Q: The target is an RNA-binding protein from Oceanispirochaeta: MMNMSLLWKGVCSMSETTVQDVYLGNLSYDISDEDLYEILEQFGPVTDVNHIQKKGIAYVKFAQEEDAEMAIKSLEGVPFLGRKLIMDWAKPKKMSTRK

The starting binder is a nanobody: QVQLVESGGGLVQPGGSLRLSCAASGSSISNKPMGWYRQAPGKQRELVAHILHKYLTLYADSVKGRFTISRDNAKNTVYLQMNSLKPEDTAVYYCNEVAKGYAGYGRPEPRPGDSWGQGTQVTVSS

In silico complex, binder last:
């Protein structure tokens, strides 16, 4: 019975979202938030877009994990305004601090 | 609400080229996700290419490098340029608007309830 609490942390700690953020990189500076929504919602509902335009990156939340997986599978490495789109699951960036 | 009419199919030898057209009426397709699909005898309709955004296109692995989807907003028309055609490309080709949640390489079927036109036949045969 080892470590069952760790096994369930991803599921039981759904205090944030039900789906991990998706990272987009190598974006052209000409891309708007509306462009990102229009593209990504073709895979399923998008609940948030955090677009850091000057860095050419974005973090996106899908409502459903399978839609995010399909978007990553479909779009990773695809040419987008002459640049290969980088797309993958975002790595956790928050550093735990005391609560 | 949008009416779509495919054209440009025909009989072509292996290695040949065809350009399919999908003329839209009743509604603008500007900035709307559009797709080309095909159905061979005895097979399910499958995705060939998506144009998800004016800057972004996707292709099935079987057609990458040979087919190009494009759009002319002024003519309200989507195209499929098909080069280096093979006998396995023989199918009826359909154009349709990509429904939300149905985009993506490898999805087995289009949105339920969507109407489809008659399509345009492409036959690749020696």

Where do they meet?

A: The site combines target helices bearing Asp35, Ile39, Gln42, Phe43 and Asp67 with a hydrophobic strand around Val78 and Phe80. The nanobody initially engages it mostly through CDR2, its second binding loop. Numbering is sequential along each chain, not by an antibody scheme. All structures and binding changes here are computed rather than measured, reflecting how a structure prediction model rates each variant's interface.

Q: What happens on changing the binder's arginine 107 to tryptophan?

A: Arg107, in CDR3, forms a salt bridge with target Asp67. Predicted binding is essentially unchanged, so the starting design remains the incumbent, the best so far. Tryptophan finds no lasting partner, suggesting that the salt bridge adds little in this design.

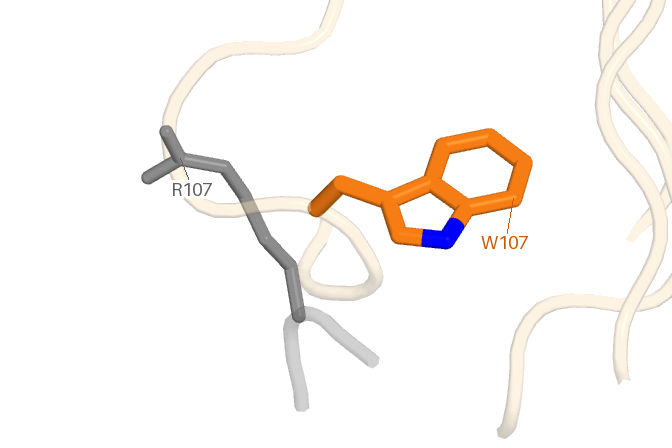
Arginine 107 to tryptophan, with the old side chain gray and the new orange; target residues, blue in close-ups, are too distant to appear here. The close-ups each come from a single predicted structure, whose polar contacts are dashed; the discussion ignores those that don't recur across predictions.

Q: And histidine 53 to lysine?

A: In CDR2, His53 hydrogen-bonds to target Asp35 and rests against Glu38 and Ile39. The change is predicted to weaken binding. The nanobody cannot be placed reliably, so contacts offer no explanation, but a positive charge near these acids seems insufficient.

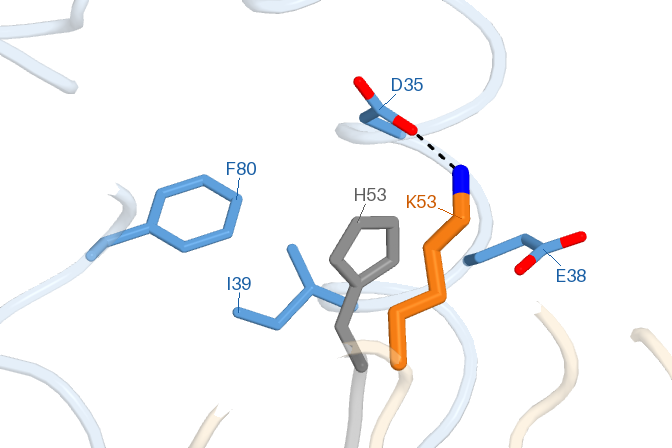
Histidine 53 to lysine, with target Asp35, Glu38, Ile39 and Phe80.

Q: What about threonine 57 to serine?

A: This CDR2 threonine only grazes target Val78. Serine is predicted to boost binding greatly, and this variant becomes the incumbent. Its own contact stays marginal, but binder His53 now reaches target Phe80, while binder Tyr102 and Arg107 gain hydrogen bonds to the backbones of target Gln42 and Phe43, respectively. Removing a methyl group may let the loops settle differently.

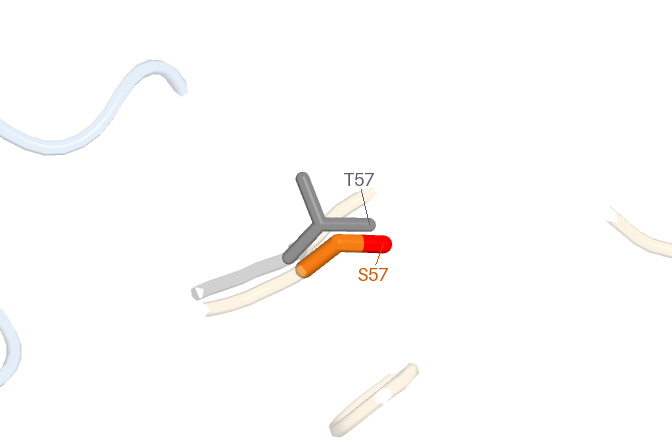
Threonine 57 to serine, with no target residue near enough to draw.

Q: Suppose we change tyrosine 55 to tryptophan and arginine 107 to glutamate?

A: Tyr55, in CDR2, lies against target Phe80 and Leu81; Arg107 now engages target Phe43, Asp67 and Met70. The predicted effect is negative. Tryptophan keeps the same partners, but glutamate holds none, and binder His53 leaves target Phe80. Charge reversal near Asp67 is a plausible cause, though the two changes are not separated.

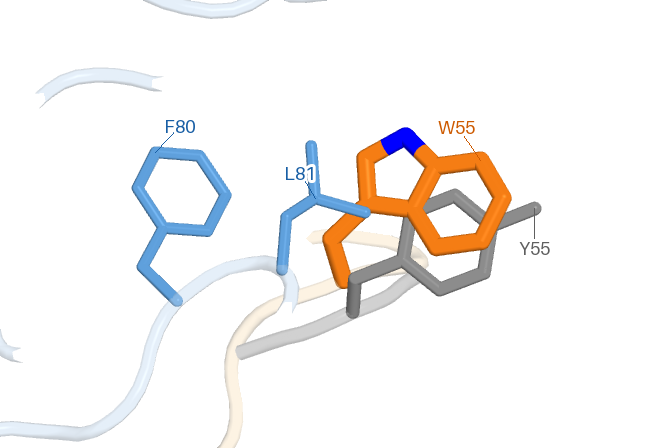
Tyrosine 55 to tryptophan, with target Phe80 and Leu81.

Q: How about tyrosine 55 to methionine with leucine 56 to phenylalanine?

A: Tyr55 covers target Phe80 and Leu81, and its neighbor Leu56 nestles among target Ile39, Leu75, Val78 and Phe80. This pair is expected to reduce affinity sharply. No dependable bound arrangement emerges; perhaps the rigid ring is too bulky for leucine's niche.

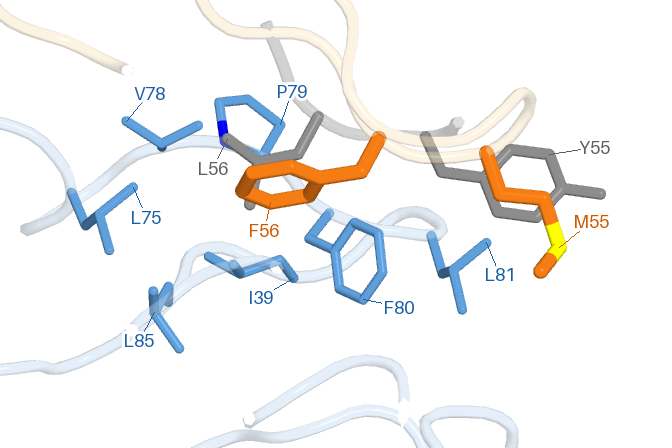
Tyrosine 55 to methionine and leucine 56 to phenylalanine, with target residues including Ile39, Val78 and Phe80.

Q: And glycine 101 to arginine with tyrosine 102 to lysine?

A: Both CDR3 residues make backbone-to-backbone hydrogen bonds with target Gln42. The predicted effect is strongly negative. Both bonds disappear, as do binder Lys100's salt bridge to target Glu41 and binder Pro33's contact with Gln42. The loop probably shifts: even backbone bonds can depend on the side chains that shape it.

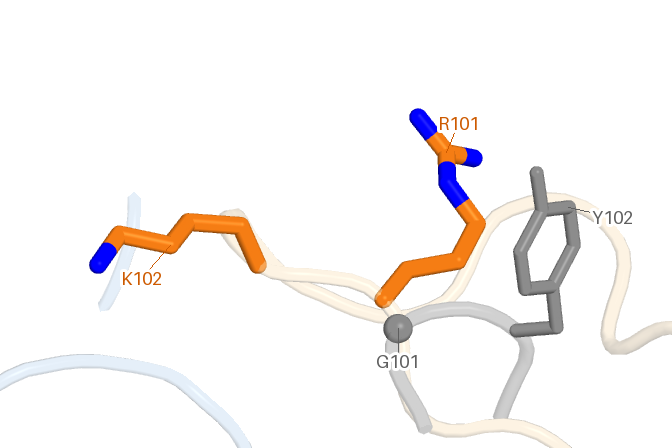
Glycine 101 to arginine and tyrosine 102 to lysine, with no target residue in drawing range.

Q: What comes of alanine 99 to glutamate plus tyrosine 105 to phenylalanine?

A: Within CDR3, Ala99 has no regular target partner and Tyr105 just brushes target Met70. Together the changes are predicted to strengthen binding, and both enter the incumbent. Glu99 only skims target Gln42, and Phe105 remains at the fringe of Met70, so the contacts do not explain the gain.

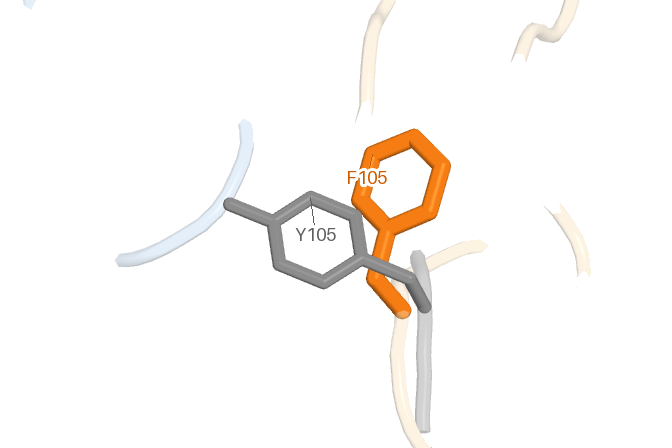
Tyrosine 105 to phenylalanine, with no target residue close enough to show.

Q: What if we change tyrosine 55 to leucine and glycine 101 to arginine?

A: Tyr55 meets target Phe80 and Leu81, while Gly101 bonds to target Gln42's backbone. The variant is predicted to diminish binding. Those contacts survive, and arginine adds target Gly44 and Pro45, although binder Leu58 loses target Ser74. The cause is unclear; touching more residues need not help.

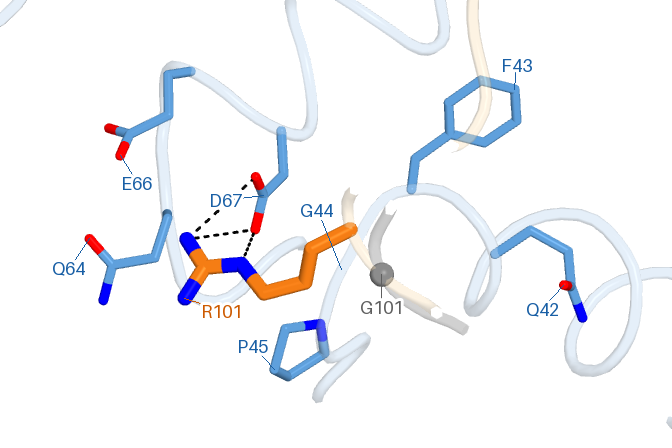
Glycine 101 to arginine, with target residues including Gln42, Gly44 and Pro45.

Q: And lysine 100 to arginine with alanine 103 to glutamate?

A: In CDR3, Lys100 pairs with target Glu41; Ala103 bonds to target Gln42's backbone and fits against Gln42 and Phe43. These changes are predicted to weaken binding greatly. Arg100 merely grazes Gln42, Glu103 has no stable contact, and binder Arg107 loses its bond to Phe43. A larger, charged residue may fit poorly in alanine's place, though either change could be responsible.

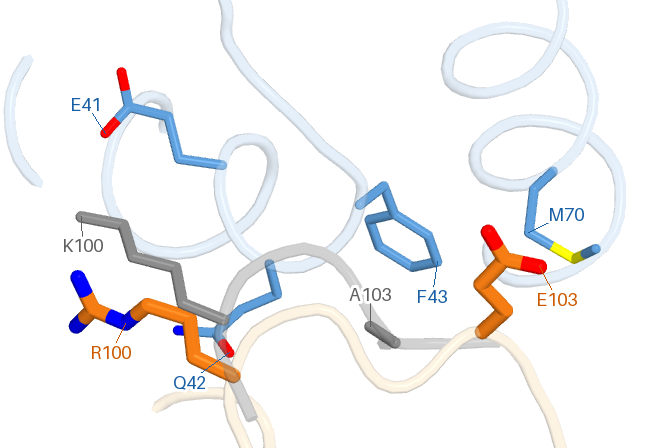
Lysine 100 to arginine and alanine 103 to glutamate, with target Glu41, Gln42, Phe43 and Met70.

Q: How does histidine 53 to tyrosine fare alongside alanine 103 to isoleucine?

A: His53 hydrogen-bonds to target Asp35 and touches Ile39 and Phe80; Ala103 sits against target Gln42 and Phe43. The predicted effect is negative and large. Tyrosine touches Asp35 without the hydrogen bond. Isoleucine keeps alanine's neighbors, but both it and binder Tyr102 lose their backbone bonds to Gln42. Extra bulk may push polar partners out of alignment.

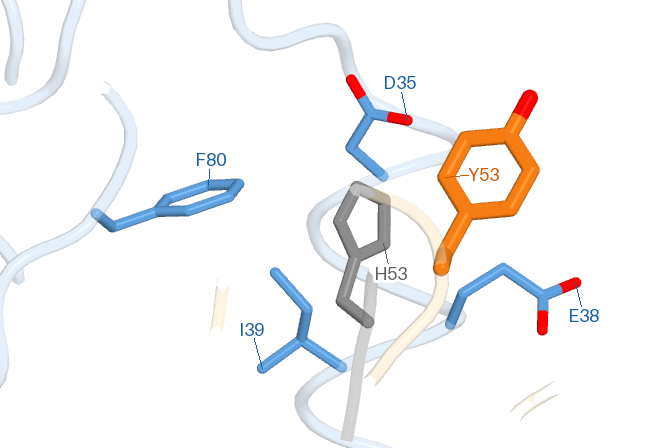
Histidine 53 to tyrosine, with target Asp35, Glu38, Ile39 and Phe80.

Q: What about leucine 52 to lysine and glycine 101 to glutamine?

A: Leu52, in CDR2, presses against target Ile39, Gln42 and Phe43, and Gly101 bonds to Gln42's backbone. The combination is expected to reduce affinity severely. The binder's placement becomes uncertain. Burying a charge beside hydrophobic residues is probably costly, and losing glycine's flexibility could contribute.

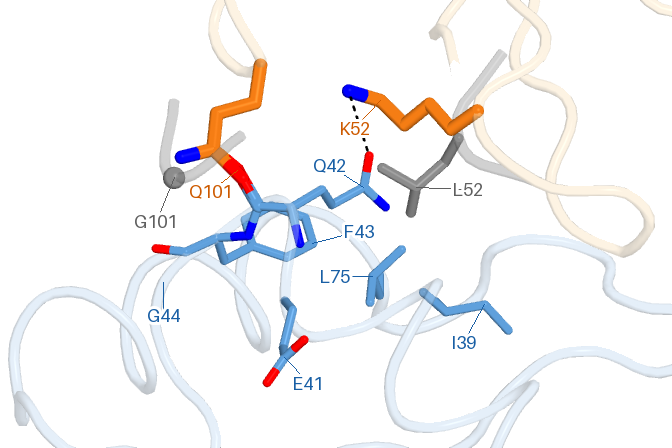
Leucine 52 to lysine and glycine 101 to glutamine, with target residues including Ile39, Gln42 and Phe43.

Q: And arginine 107 to phenylalanine alone?

A: Arg107 bridges to target Asp67, hydrogen-bonds to Phe43's backbone and leans on Met70. Replacing it is predicted to diminish binding greatly. Phenylalanine keeps none of these contacts. Arginine does more here than in the starting design, which may explain why tryptophan is tolerated there.

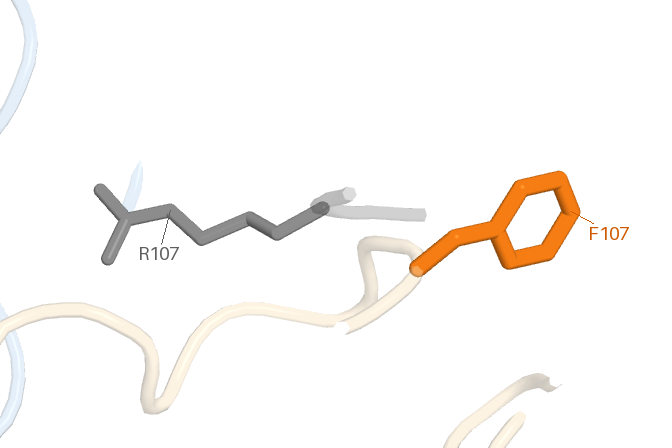
Arginine 107 to phenylalanine, with no target residue near enough to appear.

Q: What does leucine 58 to lysine do?

A: This CDR2 leucine lies across target Ser74, Leu75 and Val78. Lysine is predicted to weaken binding sharply. The model gives no trustworthy placement, but this largely nonpolar patch probably cannot compensate for stripping water from a charged group.

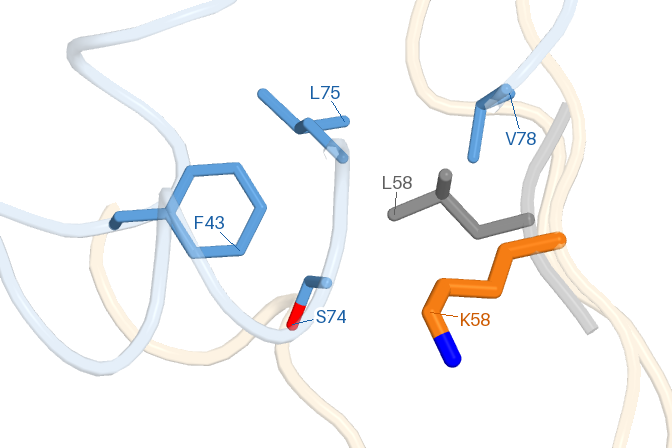
Leucine 58 to lysine, with target Phe43, Ser74, Leu75 and Val78.

Q: Suppose we change phenylalanine 105 to tyrosine and arginine 107 to tyrosine?

A: Phe105 skims target Met70, while Arg107 holds target Phe43, Asp67 and Met70. The predicted effect is negative. The restored Tyr105 settles against Met70, but Tyr107 finds no lasting partner and binder Leu52 loses target Ile39. The added packing seemingly cannot replace arginine's polar bonds.

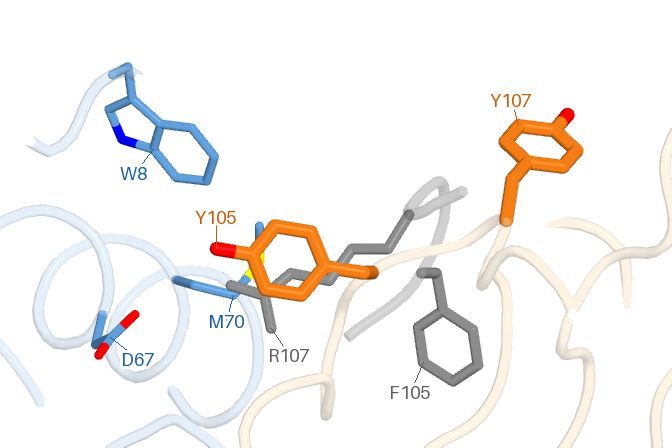
Phenylalanine 105 to tyrosine and arginine 107 to tyrosine, with target Trp8, Asp67 and Met70.

Q: And arginine 107 to glycine?

A: This removes the side chain reaching target Phe43, Asp67 and Met70, and is expected to reduce affinity greatly. Those contacts vanish, binder Tyr102 loses its bond to target Gln42, and binder His53 trades target Phe80 for Glu38. Arginine may therefore also help position CDR3.

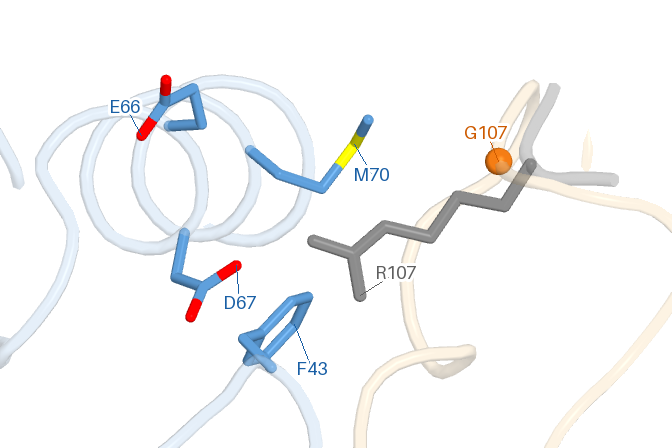
Arginine 107 to glycine, with target Phe43, Glu66, Asp67 and Met70.

Q: How about leucine 52 to isoleucine with tyrosine 55 to histidine?

A: Leu52 touches target Ile39, Gln42 and Phe43; Tyr55 touches target Phe80 and Leu81. The pair is expected to enhance affinity, and both changes join the incumbent. Isoleucine keeps Gln42 and Phe43, and histidine keeps tyrosine's partners. Binder His53 exchanges its Phe80 contact for a hydrogen bond to target Glu38, while binder Leu58 leaves target Ser74. That new bond may help, but it also appears in unfavorable variants, and neither change can be credited alone.

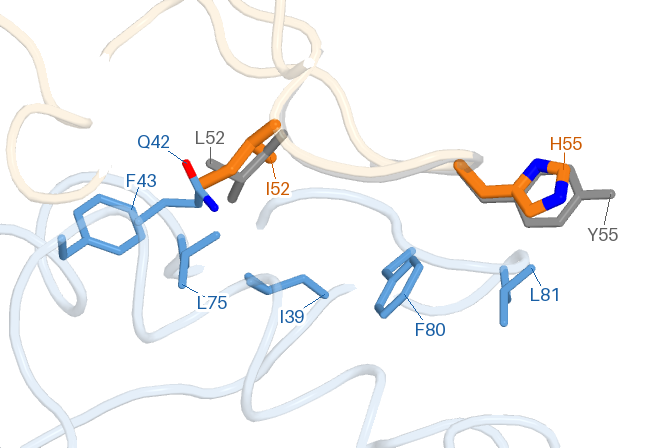
Leucine 52 to isoleucine and tyrosine 55 to histidine, with target residues including Gln42, Phe43, Phe80 and Leu81.

Q: What about alanine 103 to serine with arginine 107 to valine?

A: Ala103 bonds to target Gln42 and touches Phe43; Arg107 engages target Phe43, Asp67 and Met70. The predicted effect is strongly negative. Serine stays in contact, but it and binder Tyr102 lose their backbone bonds to Gln42, and valine holds nothing steadily. Losing arginine could explain much of this, leaving serine's share unknown.

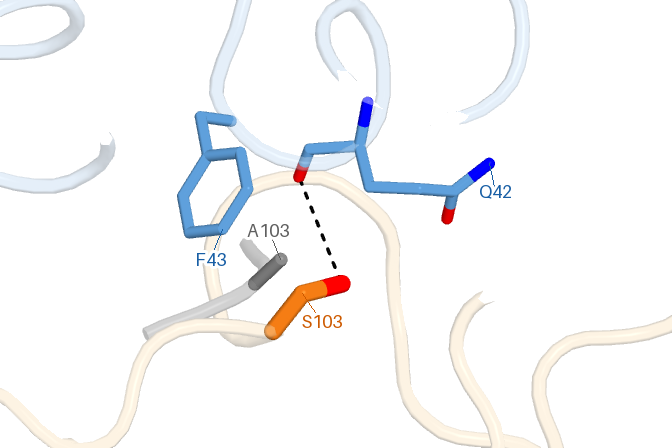
Alanine 103 to serine, with target Gln42 and Phe43.

Q: And leucine 56 to tyrosine with serine 57 to tyrosine?

A: Leu56 sits among target Ile39, Val78 and Phe80, while Ser57 brushes Val78. The variant is predicted to diminish binding severely. No reliable complex emerges. Crowding is plausible, as with phenylalanine at binder position 56, though neither variant isolates that position.

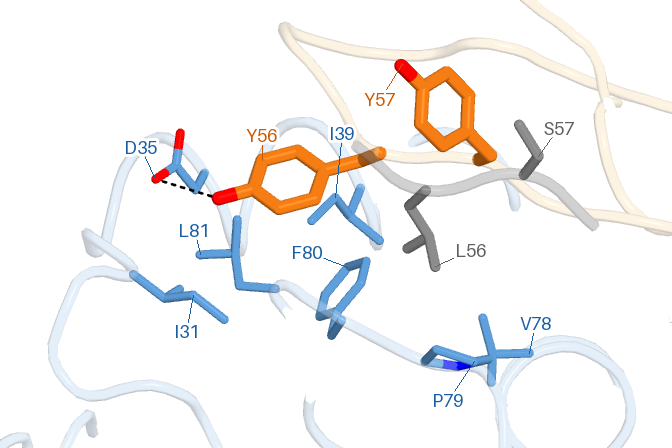
Leucine 56 to tyrosine and serine 57 to tyrosine, with target residues including Ile39, Val78 and Phe80.

Q: Which design is best overall?

A: The predictions favor this one: QVQLVESGGGLVQPGGSLRLSCAASGSSISNKPMGWYRQAPGKQRELVAHIIHKHLSLYADSVKGRFTISRDNAKNTVYLQMNSLKPEDTAVYYCNEVEKGYAGFGRPEPRPGDSWGQGTQVTVSS

It carries leucine 52 to isoleucine, tyrosine 55 to histidine, threonine 57 to serine, alanine 99 to glutamate and tyrosine 105 to phenylalanine. Together these are predicted to strengthen binding greatly over the start, with a confidently modelled interface.

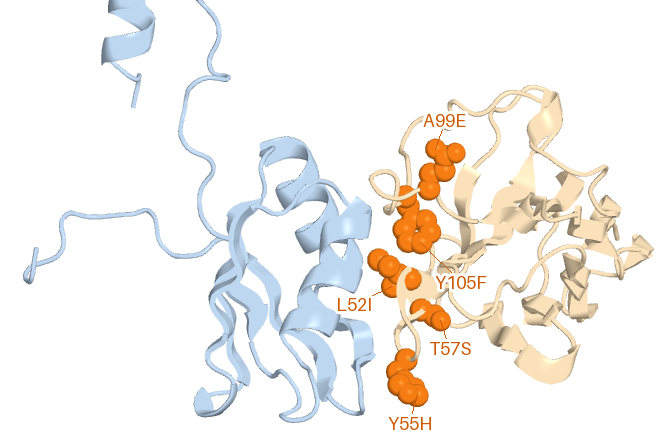
The final complex, with the target pale blue, the binder pale orange and the changed side chains as orange spheres.

Q: So what does this target want from a binder?

A: In CDR2, the predictions favor aliphatic side chains on the hydrophobic surface: Ile52 against target Phe43, and Leu56 and Leu58 around target Val78. Binder His53 supplies hydrogen bonds to target Asp35 and Glu38, binder His55 covers target Phe80 and Leu81, and serine is preferred to threonine at 57.

In CDR3, they favor a backbone that bonds to target Gln42 through Gly101, Tyr102 and Ala103, with the outer two kept small. Positive charges flank this stretch: Lys100 for target Glu41, and Arg107 for target Asp67 and the Phe43 backbone. Binder Glu99 and Phe105 are favored as a pair despite little contact.

The predictions argue against lysine at binder positions 53 and 58, and against replacing Arg107 once its full set of contacts forms. Less certainly, because the evidence comes from paired changes, they also discourage a charge at 52, aromatic rings at 56 and larger side chains at 101 and 103.